The surface this binder has to cover is mostly oily, yet it is edged with positive charge. The target is a SUEL-type lectin domain-containing protein from Acereae, possibly only one domain of it. At the site, its V26, A51, L54, I88 and V119 offer nonpolar surface, while R48, K24 and K85 bring charge. A good binder must bury the first group without mishandling the second.

Target: MNKDVNTLVLLEEISSNPSLVSFKTVVVGTACGNAYENKTLELSCQGRPIAGVLFASFGDPRGSCGSFTKGTCDAQEDVLSIIQKECIAKESCSIQVIEEKLSKTSCKNIVKRLAVEAVC

The binder is a nanobody, numbered sequentially along the chain shown rather than by an antibody scheme.

Starting binder: QVQLQESGGGLVQAGGSLRLSCAASGSISSIFSTGWYRQAPGKEREFVAGIYSGGITSYADSVKGRFTISRDNDTVYLQMNSLKPEDTAVYYCAALVVVRGGGIRVIEYWGQGTQVTVSS

Here is the predicted structure of the unmutated complex.
Amino acid sequence: MNKDVNTLVLLEEISSNPSLVSFKTVVVGTACGNAYENKTLELSCQGRPIAGVLFASFGDPRGSCGSFTKGTCDAQEDVLSIIQKECIAKESCSIQVIEEKLSKTSCKNIVKRLAVEAVC
Amino acid sequence: QVQLQESGGGLVQAGGSLRLSCAASGSISSIFSTGWYRQAPGKEREFVAGIYSGGITSYADSVKGRFTISRDNDTVYLQMNSLKPEDTAVYYCAALVVVRGGGIRVIEYWGQGTQVTVSS
């Protein structure tokens, strides 16, 4: 069950002649999700490595998958780099959403969220 | 559009070395990651090595310590050392391109492949 993964694979029929690969394209998806502070965010690319991170915000991110933006407060440290270290080149990753693992923020009196969109 | 061209394949004795190149052209600034795959006769295509955002690399267990993936501008290399007969295959490079517009889509482009044959 891939609740936090949006993977779309459009496979062009691979011919019996493997030398024709240069004209084939495959549409793959992204892995994205968000989780509140004190929860765990899990990302998975359905059996292929996570290739990169398009968005990462810990604080008050807005929007949903495909349209995440940073909110009015955000992490003081480079959360994108932390997510990259934890997730890139792995088929899946789990991120504990706590300041100790991520960053302190400028957020006051709100329950913070981590939002991530990654490339499969 | 991205076009990938592999080169550097050939015939080599067991224990020898080859360096494969994957040259990219077209809209190359949109390439997010590049990987090498291989397909031996009668077998499924398998992952060999990948290079991702931030220079992070990944290798299949069967090639760790023998193969090294690297990037120099528009060209991704696969240095293959201590080659074995079981490394005989057609090697393909593939690149992931992120496309935005009404949503995020990831497209995978493939080269035509280069033959590597390792004789005993």

In the starting model, the binder's F32, Y52 and I104 covered nonpolar patches, and its E108 formed a salt bridge with the target's R48. Structures and binding effects here are all computed, and only experiments could confirm them. Each mutant was compared with the parent sequence, the best design so far, and replaced it only if predicted to bind better.

## V106I and I107E

This mutant changed two neighbors in CDR3, and its predicted affinity fell, so the parent sequence stayed. V106 had packed against the target's V28 and V119 and shared a backbone-to-backbone hydrogen bond with V28, while I107 had rested on T25. The mutant's model gave no reliable placement for either new side chain, so the contacts can't say which mutation did the harm.

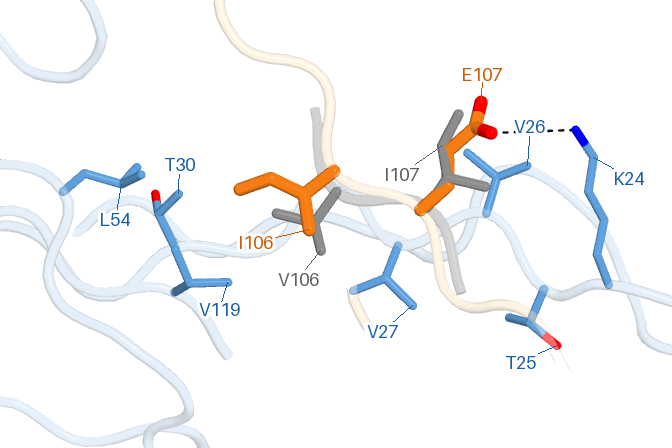
The mutations V106I and I107E near the target's T25, V26, V28 and V119, with old side chains in gray, new ones in orange and target residues in blue. The close-ups each come from a single predicted structure, whose polar contacts are dashed; the description keeps to bonds found in a majority of the models.

## Y52F, S53T and L96Q

With two mutations in CDR2 and one in CDR3, this mutant outperformed the parent sequence in silico and became the new parent. F52 kept all of Y52's contacts, with the target's P49, A51, I88 and A89. T53 and Q96 touched the target only lightly, as S53 and L96 had. Elsewhere, the binder's Y37 gained packing on R48, and F47 and S58 gained packing on P49. Losing the tyrosine's polar hydroxyl may have suited this oily patch, but the three mutations were not separated.

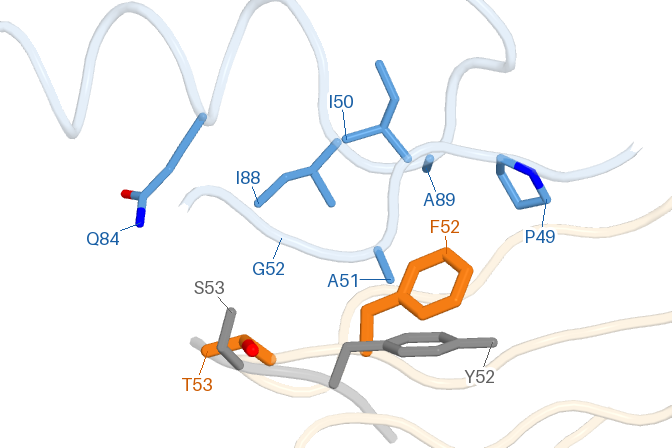
The mutations Y52F and S53T beside the target's P49, A51, G52, I88 and A89.

## F52S and R105G

Here CDR2 lost its aromatic ring and CDR3 lost an arginine, and the mutant was predicted to bind far worse. The parent sequence was kept. F52 had packed on P49, A51, I88 and A89, whereas R105 had no steady contact with the target. The model no longer held a dependable binding arrangement. Serine is small and polar, so it probably could not replace the phenylalanine's nonpolar surface, though R105G may have contributed.

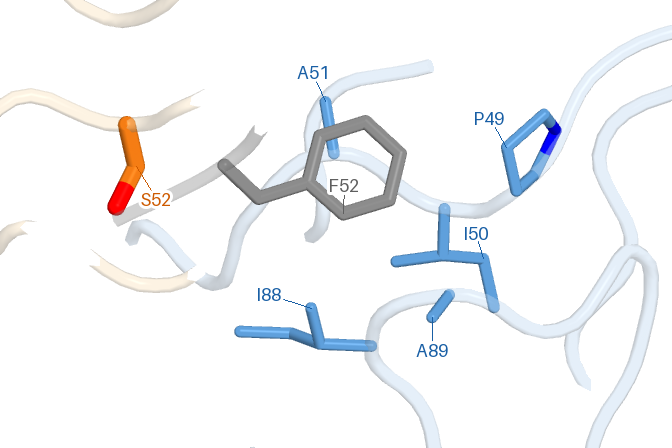
The mutation F52S beside the target's P49, A51, I88 and A89.

## G103H, R105P and I107R

These three CDR3 mutations badly underperformed the parent sequence in silico, and it remained in place. G103 had brushed the target's G66, I107 had lightly touched T25, V26 and V27, and R105 had made no steady contact. None of the replacements had a trustworthy position in the model. Arginine at 107 may have been repelled by the target's nearby K24, also positive, but the other two mutations could equally have disturbed the loop.

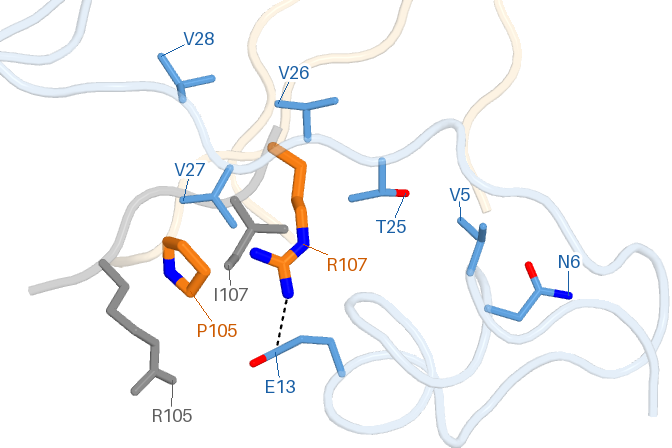
The mutations I107R and R105P near the target's T25, V26, V27 and V28.

## I56K, Q96L and I104T

This mutant combined one CDR2 mutation with two in CDR3, and it was predicted to bind worse than the parent sequence, which was retained. K56 kept I56's packing on the target's I88 and added a side-chain hydrogen bond to the backbone of K85. L96 still made only light contacts. T104 held on to L54 but lost I104's packing on G66 and the backbone hydrogen bond there. Threonine's smaller, more polar side chain may have been a poorer fit, though the mutant can't prove it.

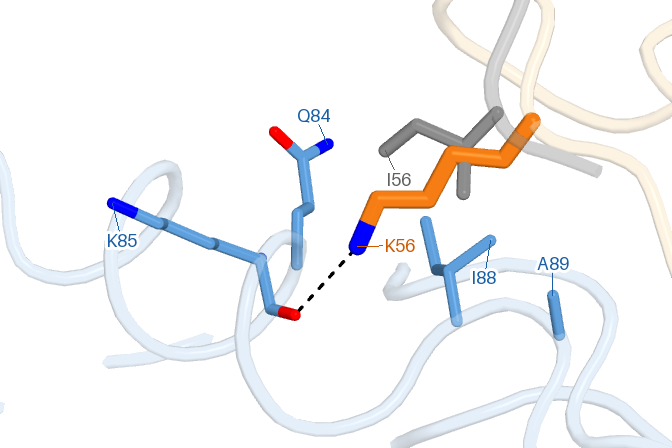
The mutation I56K beside the target's Q84, K85, I88 and A89.

## G103F, I107V and Y109D

All three mutations fell in CDR3, and predicted affinity dropped sharply, leaving the parent sequence unchanged. Y109 had packed on the target's T25, while G103 and I107 had made only light contacts. The mutant's modelled interface was too uncertain to read. Aspartate lacks tyrosine's broad aromatic surface, which may have mattered, but the blame can't be divided among the three.

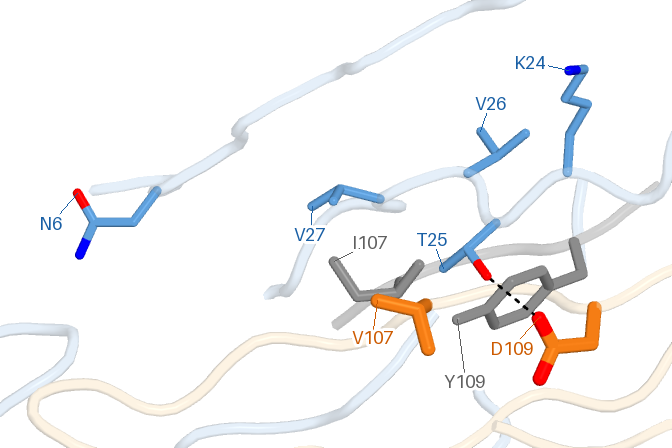
The mutations I107V and Y109D near the target's K24, T25, V26 and V27.

## I56K and I107E

Both mutations had appeared before in other company. Together they were predicted to bind better, and this mutant became the parent sequence. K56 again hydrogen-bonded to the backbone of the target's K85, and it packed on I88 and A89. E107 packed on K24 and V26 and formed a salt bridge with K24, an attraction of opposite charges that may have helped. The whole pose also shifted, moving F32 from G52 and L54 onto A51, so the gain can't be assigned to one mutation.

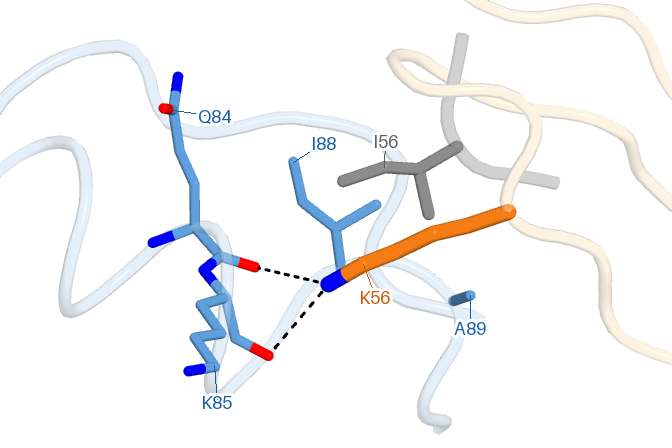
The mutation I56K beside the target's Q84, K85, I88 and A89.

## I104V and Y109M

This CDR3 pair was predicted to bind far worse, and the parent sequence held its place. V104 lost I104's light touch on the target's L54. At 109, packing moved from K24 to T25 as tyrosine became methionine. The missing aromatic ring may have hurt, but these modest contact changes don't explain so large a fall.

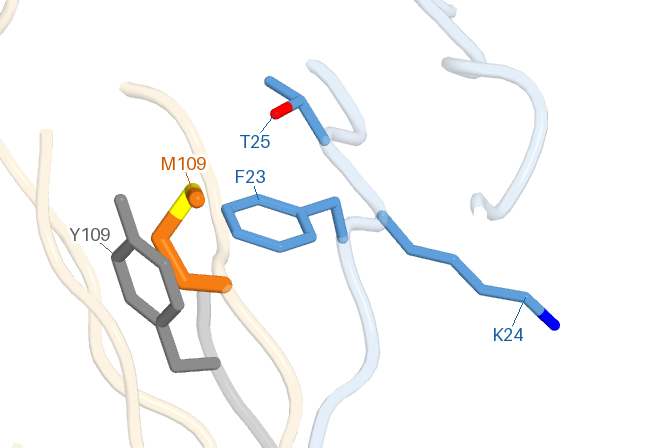
The mutation Y109M beside the target's F23, K24 and T25.

## F52Y and S58D

Two CDR2 positions changed here, and the mutant fell far short of the parent sequence in silico, so it was not adopted. F52 had packed on P49, A51, I88 and A89. S58 had packed on P49 and A89, with a side-chain hydrogen bond to the backbone of A89. Neither replacement was placed with confidence. A charged aspartate was probably a poor match for the nonpolar P49 and A89, but F52Y was changed too.

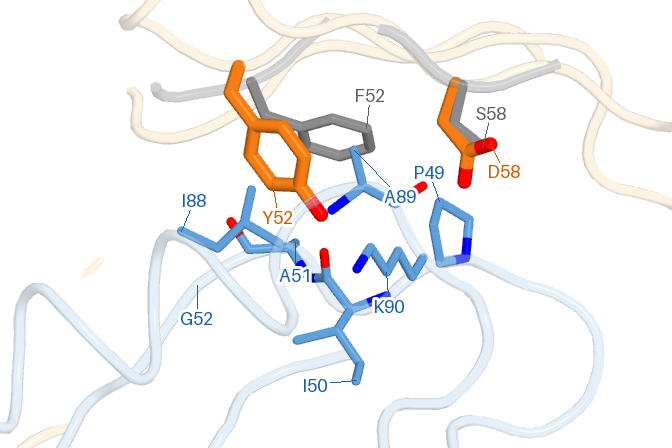
The mutations F52Y and S58D, laid onto the earlier design's pose, near the target's P49, A51, I88 and A89.

## F52Y and Y109I

F52Y returned with a new partner in CDR3, and predicted affinity again fell steeply. The parent sequence stood. In a shifted pose, Y52 kept A51 and I88 but lost the target's P49 and A89. I109 gave up Y109's packing on K24 for a faint touch on F23. Isoleucine offers no aromatic ring, a possible reason for the loss, though the shift and the second mutation blur the picture.

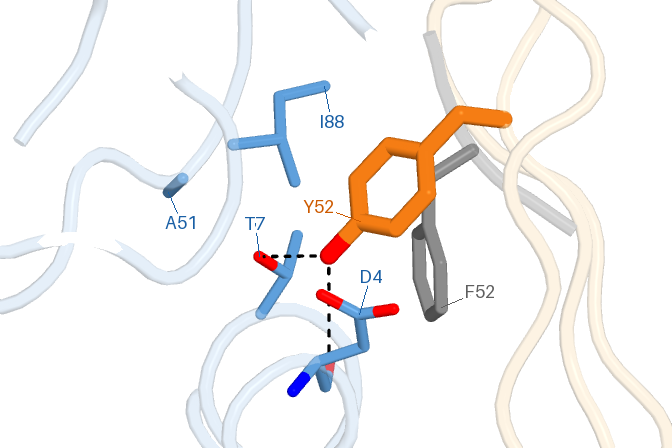
The mutation F52Y, with the old binder laid onto the new pose, near the target's D4, T7, A51 and I88.

## Q96M and E107Q

This CDR3 mutant was predicted to bind worse, and the parent sequence was carried on. M96 actually packed more firmly, on the target's V28, A51 and C120. Q107, however, lost the packing on K24 and the salt bridge with it, keeping only light touches on V26 and V28. Glutamine carries no charge, so the lost attraction to K24 may explain the decline, although the pose shifted as well.

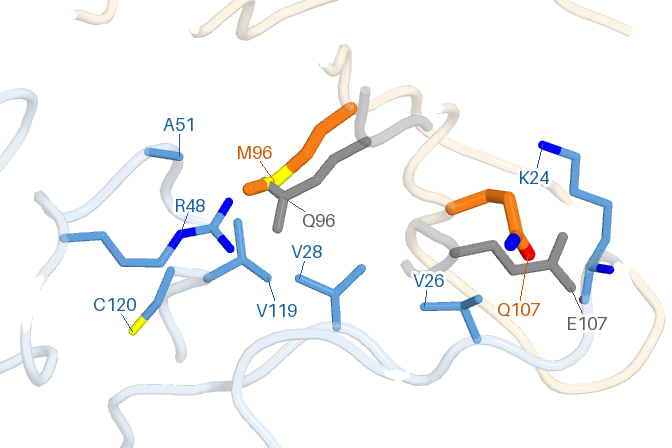
The mutations Q96M and E107Q near the target's K24, V26, V28, A51 and C120.

## T57I and S58A

With both mutations in CDR2, this mutant outperformed the parent sequence in silico and took its place. I57 touched the target's A89 as lightly as T57 had. A58 lost S58's hydrogen bond to the A89 backbone but still packed on P49 and A89, where a small nonpolar side chain seems a natural match. Nearby, T53 gained hydrogen bonds to A51 through both its backbone and its side chain, and packed on I88. Which mutation brought the gain is unresolved.

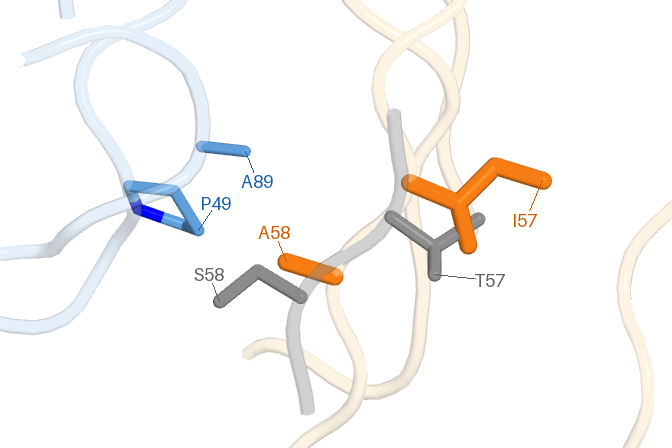
The mutations S58A and T57I beside the target's P49 and A89.

## S30G and V99I

One mutation in CDR1 and one in CDR3 left predicted affinity essentially unchanged, and the parent sequence was kept. Neither position had a steady contact with the target before or after, which probably explains the flat result.

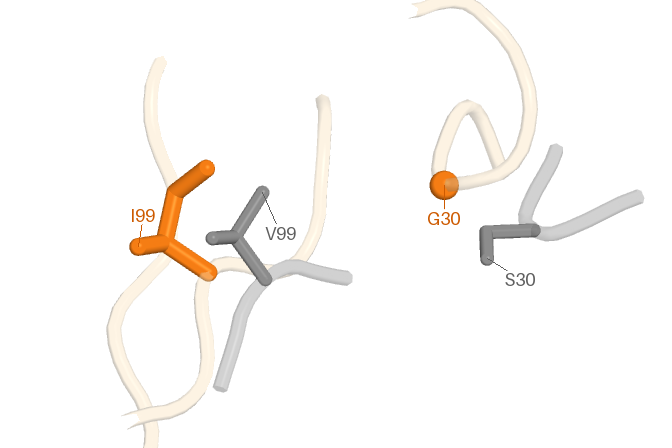
The mutations S30G and V99I, with no target residue close enough to be drawn.

## V98L and G101R

This CDR3 pair was also predicted to bind about as well as the parent sequence, which was not replaced. L98 gained a light touch on the target's L54. R101 came near K24, and two positive charges would not be expected to attract, so there was little reason for a gain.

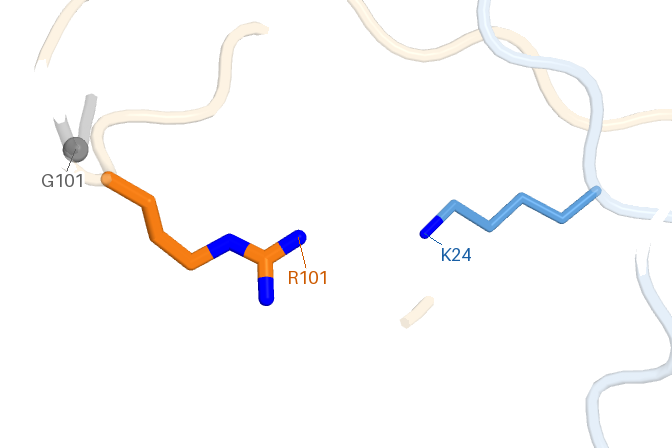
The mutation G101R near the target's K24.

## A58P and V106E

Changing CDR2 and CDR3 together, this mutant was predicted to bind far worse, and the parent sequence survived. A58 had packed on the target's P49 and A89, and V106 on V119. The model lost any convincing arrangement of the interface. Glutamate's charge was probably unwelcome against nonpolar V119, but A58P may share the blame.

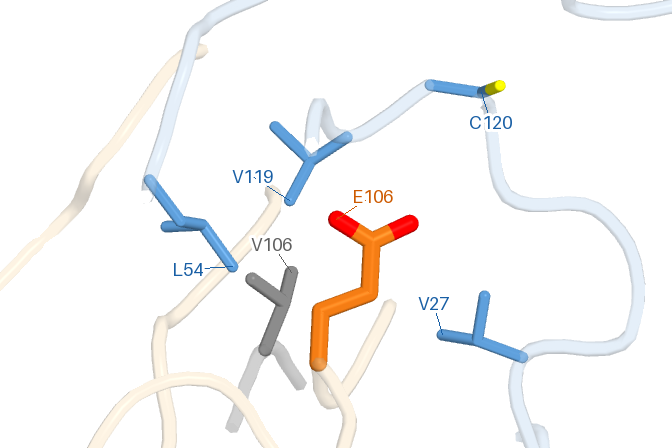
The mutation V106E near the target's V27, L54, V119 and C120.

## V106S and Y109A

Two CDR3 side chains were trimmed here, and the mutant severely underperformed the parent sequence in silico, so it was rejected. S106 still packed on the target's V119, and A109 still brushed K24 but lost its touch on F23. Both replacements offer less surface, which may have weakened the fit, yet the listed contacts alone don't account for so large a drop.

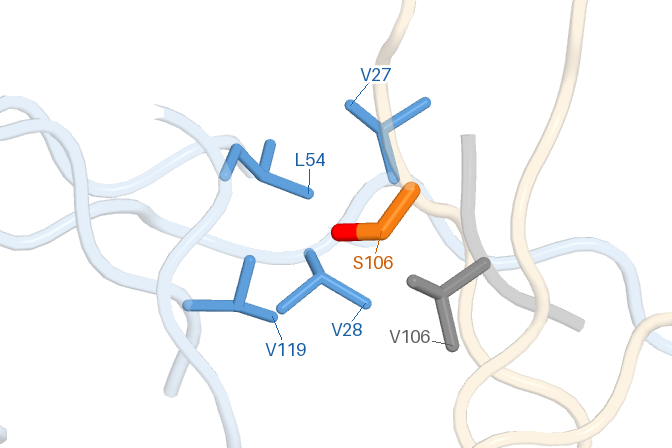
The mutation V106S near the target's V27, V28, L54 and V119.

## The final design

The best design overall was the T57I and S58A mutant, which also carries Y52F, S53T, I56K, L96Q and I107E. It was predicted to bind far better than the starting binder.

Final binder: QVQLQESGGGLVQAGGSLRLSCAASGSISSIFSTGWYRQAPGKEREFVAGIFTGGKIAYADSVKGRFTISRDNDTVYLQMNSLKPEDTAVYYCAAQVVVRGGGIRVEEYWGQGTQVTVSS

In its model, F32 packs on the target's A51 and V119, F52 on P49, A51 and A89, and E108 keeps its salt bridge with R48. The E107 contact with K24 is not among the confident contacts of this last model, so its role remains tentative.

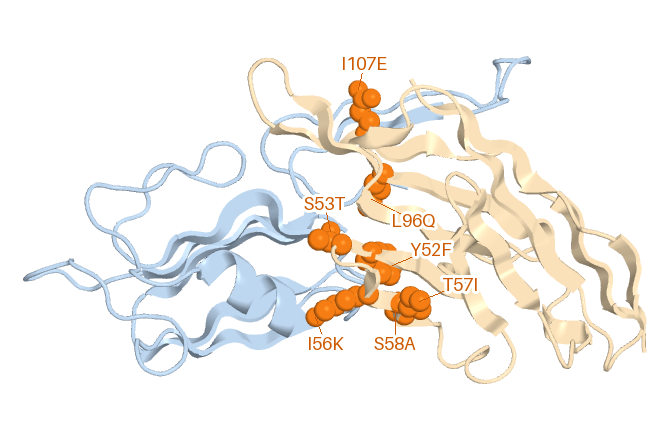
The whole final complex, with the target in pale blue, the binder in pale orange and the side chains that differ from the start as orange spheres.

## What this target wants from a binder

The predictions favor a nonpolar CDR2 face against P49, A51, I88 and A89. Position 52 wants an aromatic, with phenylalanine the best supported; tyrosine served in the starting binder, but both mutants that restored it did poorly. Position 58 wants something small, such as alanine or serine, and mutants with aspartate or proline there fared badly. Threonine at 53 and lysine at 56 belong to the best design, although lysine also appeared in a losing combination.

In CDR3, the predictions favor keeping valine at 106, facing V119, and tyrosine at 109, near F23 and K24. Every mutant that changed either one was predicted to bind worse, though always alongside another mutation. Glutamate at 107 can pair with K24, but it failed beside V106I in the original background. Glutamate at 108 consistently answers R48.

What to avoid, on this evidence, is charge against the P49, A89 and V119 surfaces, positive charge at 107, and the loss of large side chains at 52 and 109. Positions without steady contact, such as 30 and 99, appear to offer little to gain.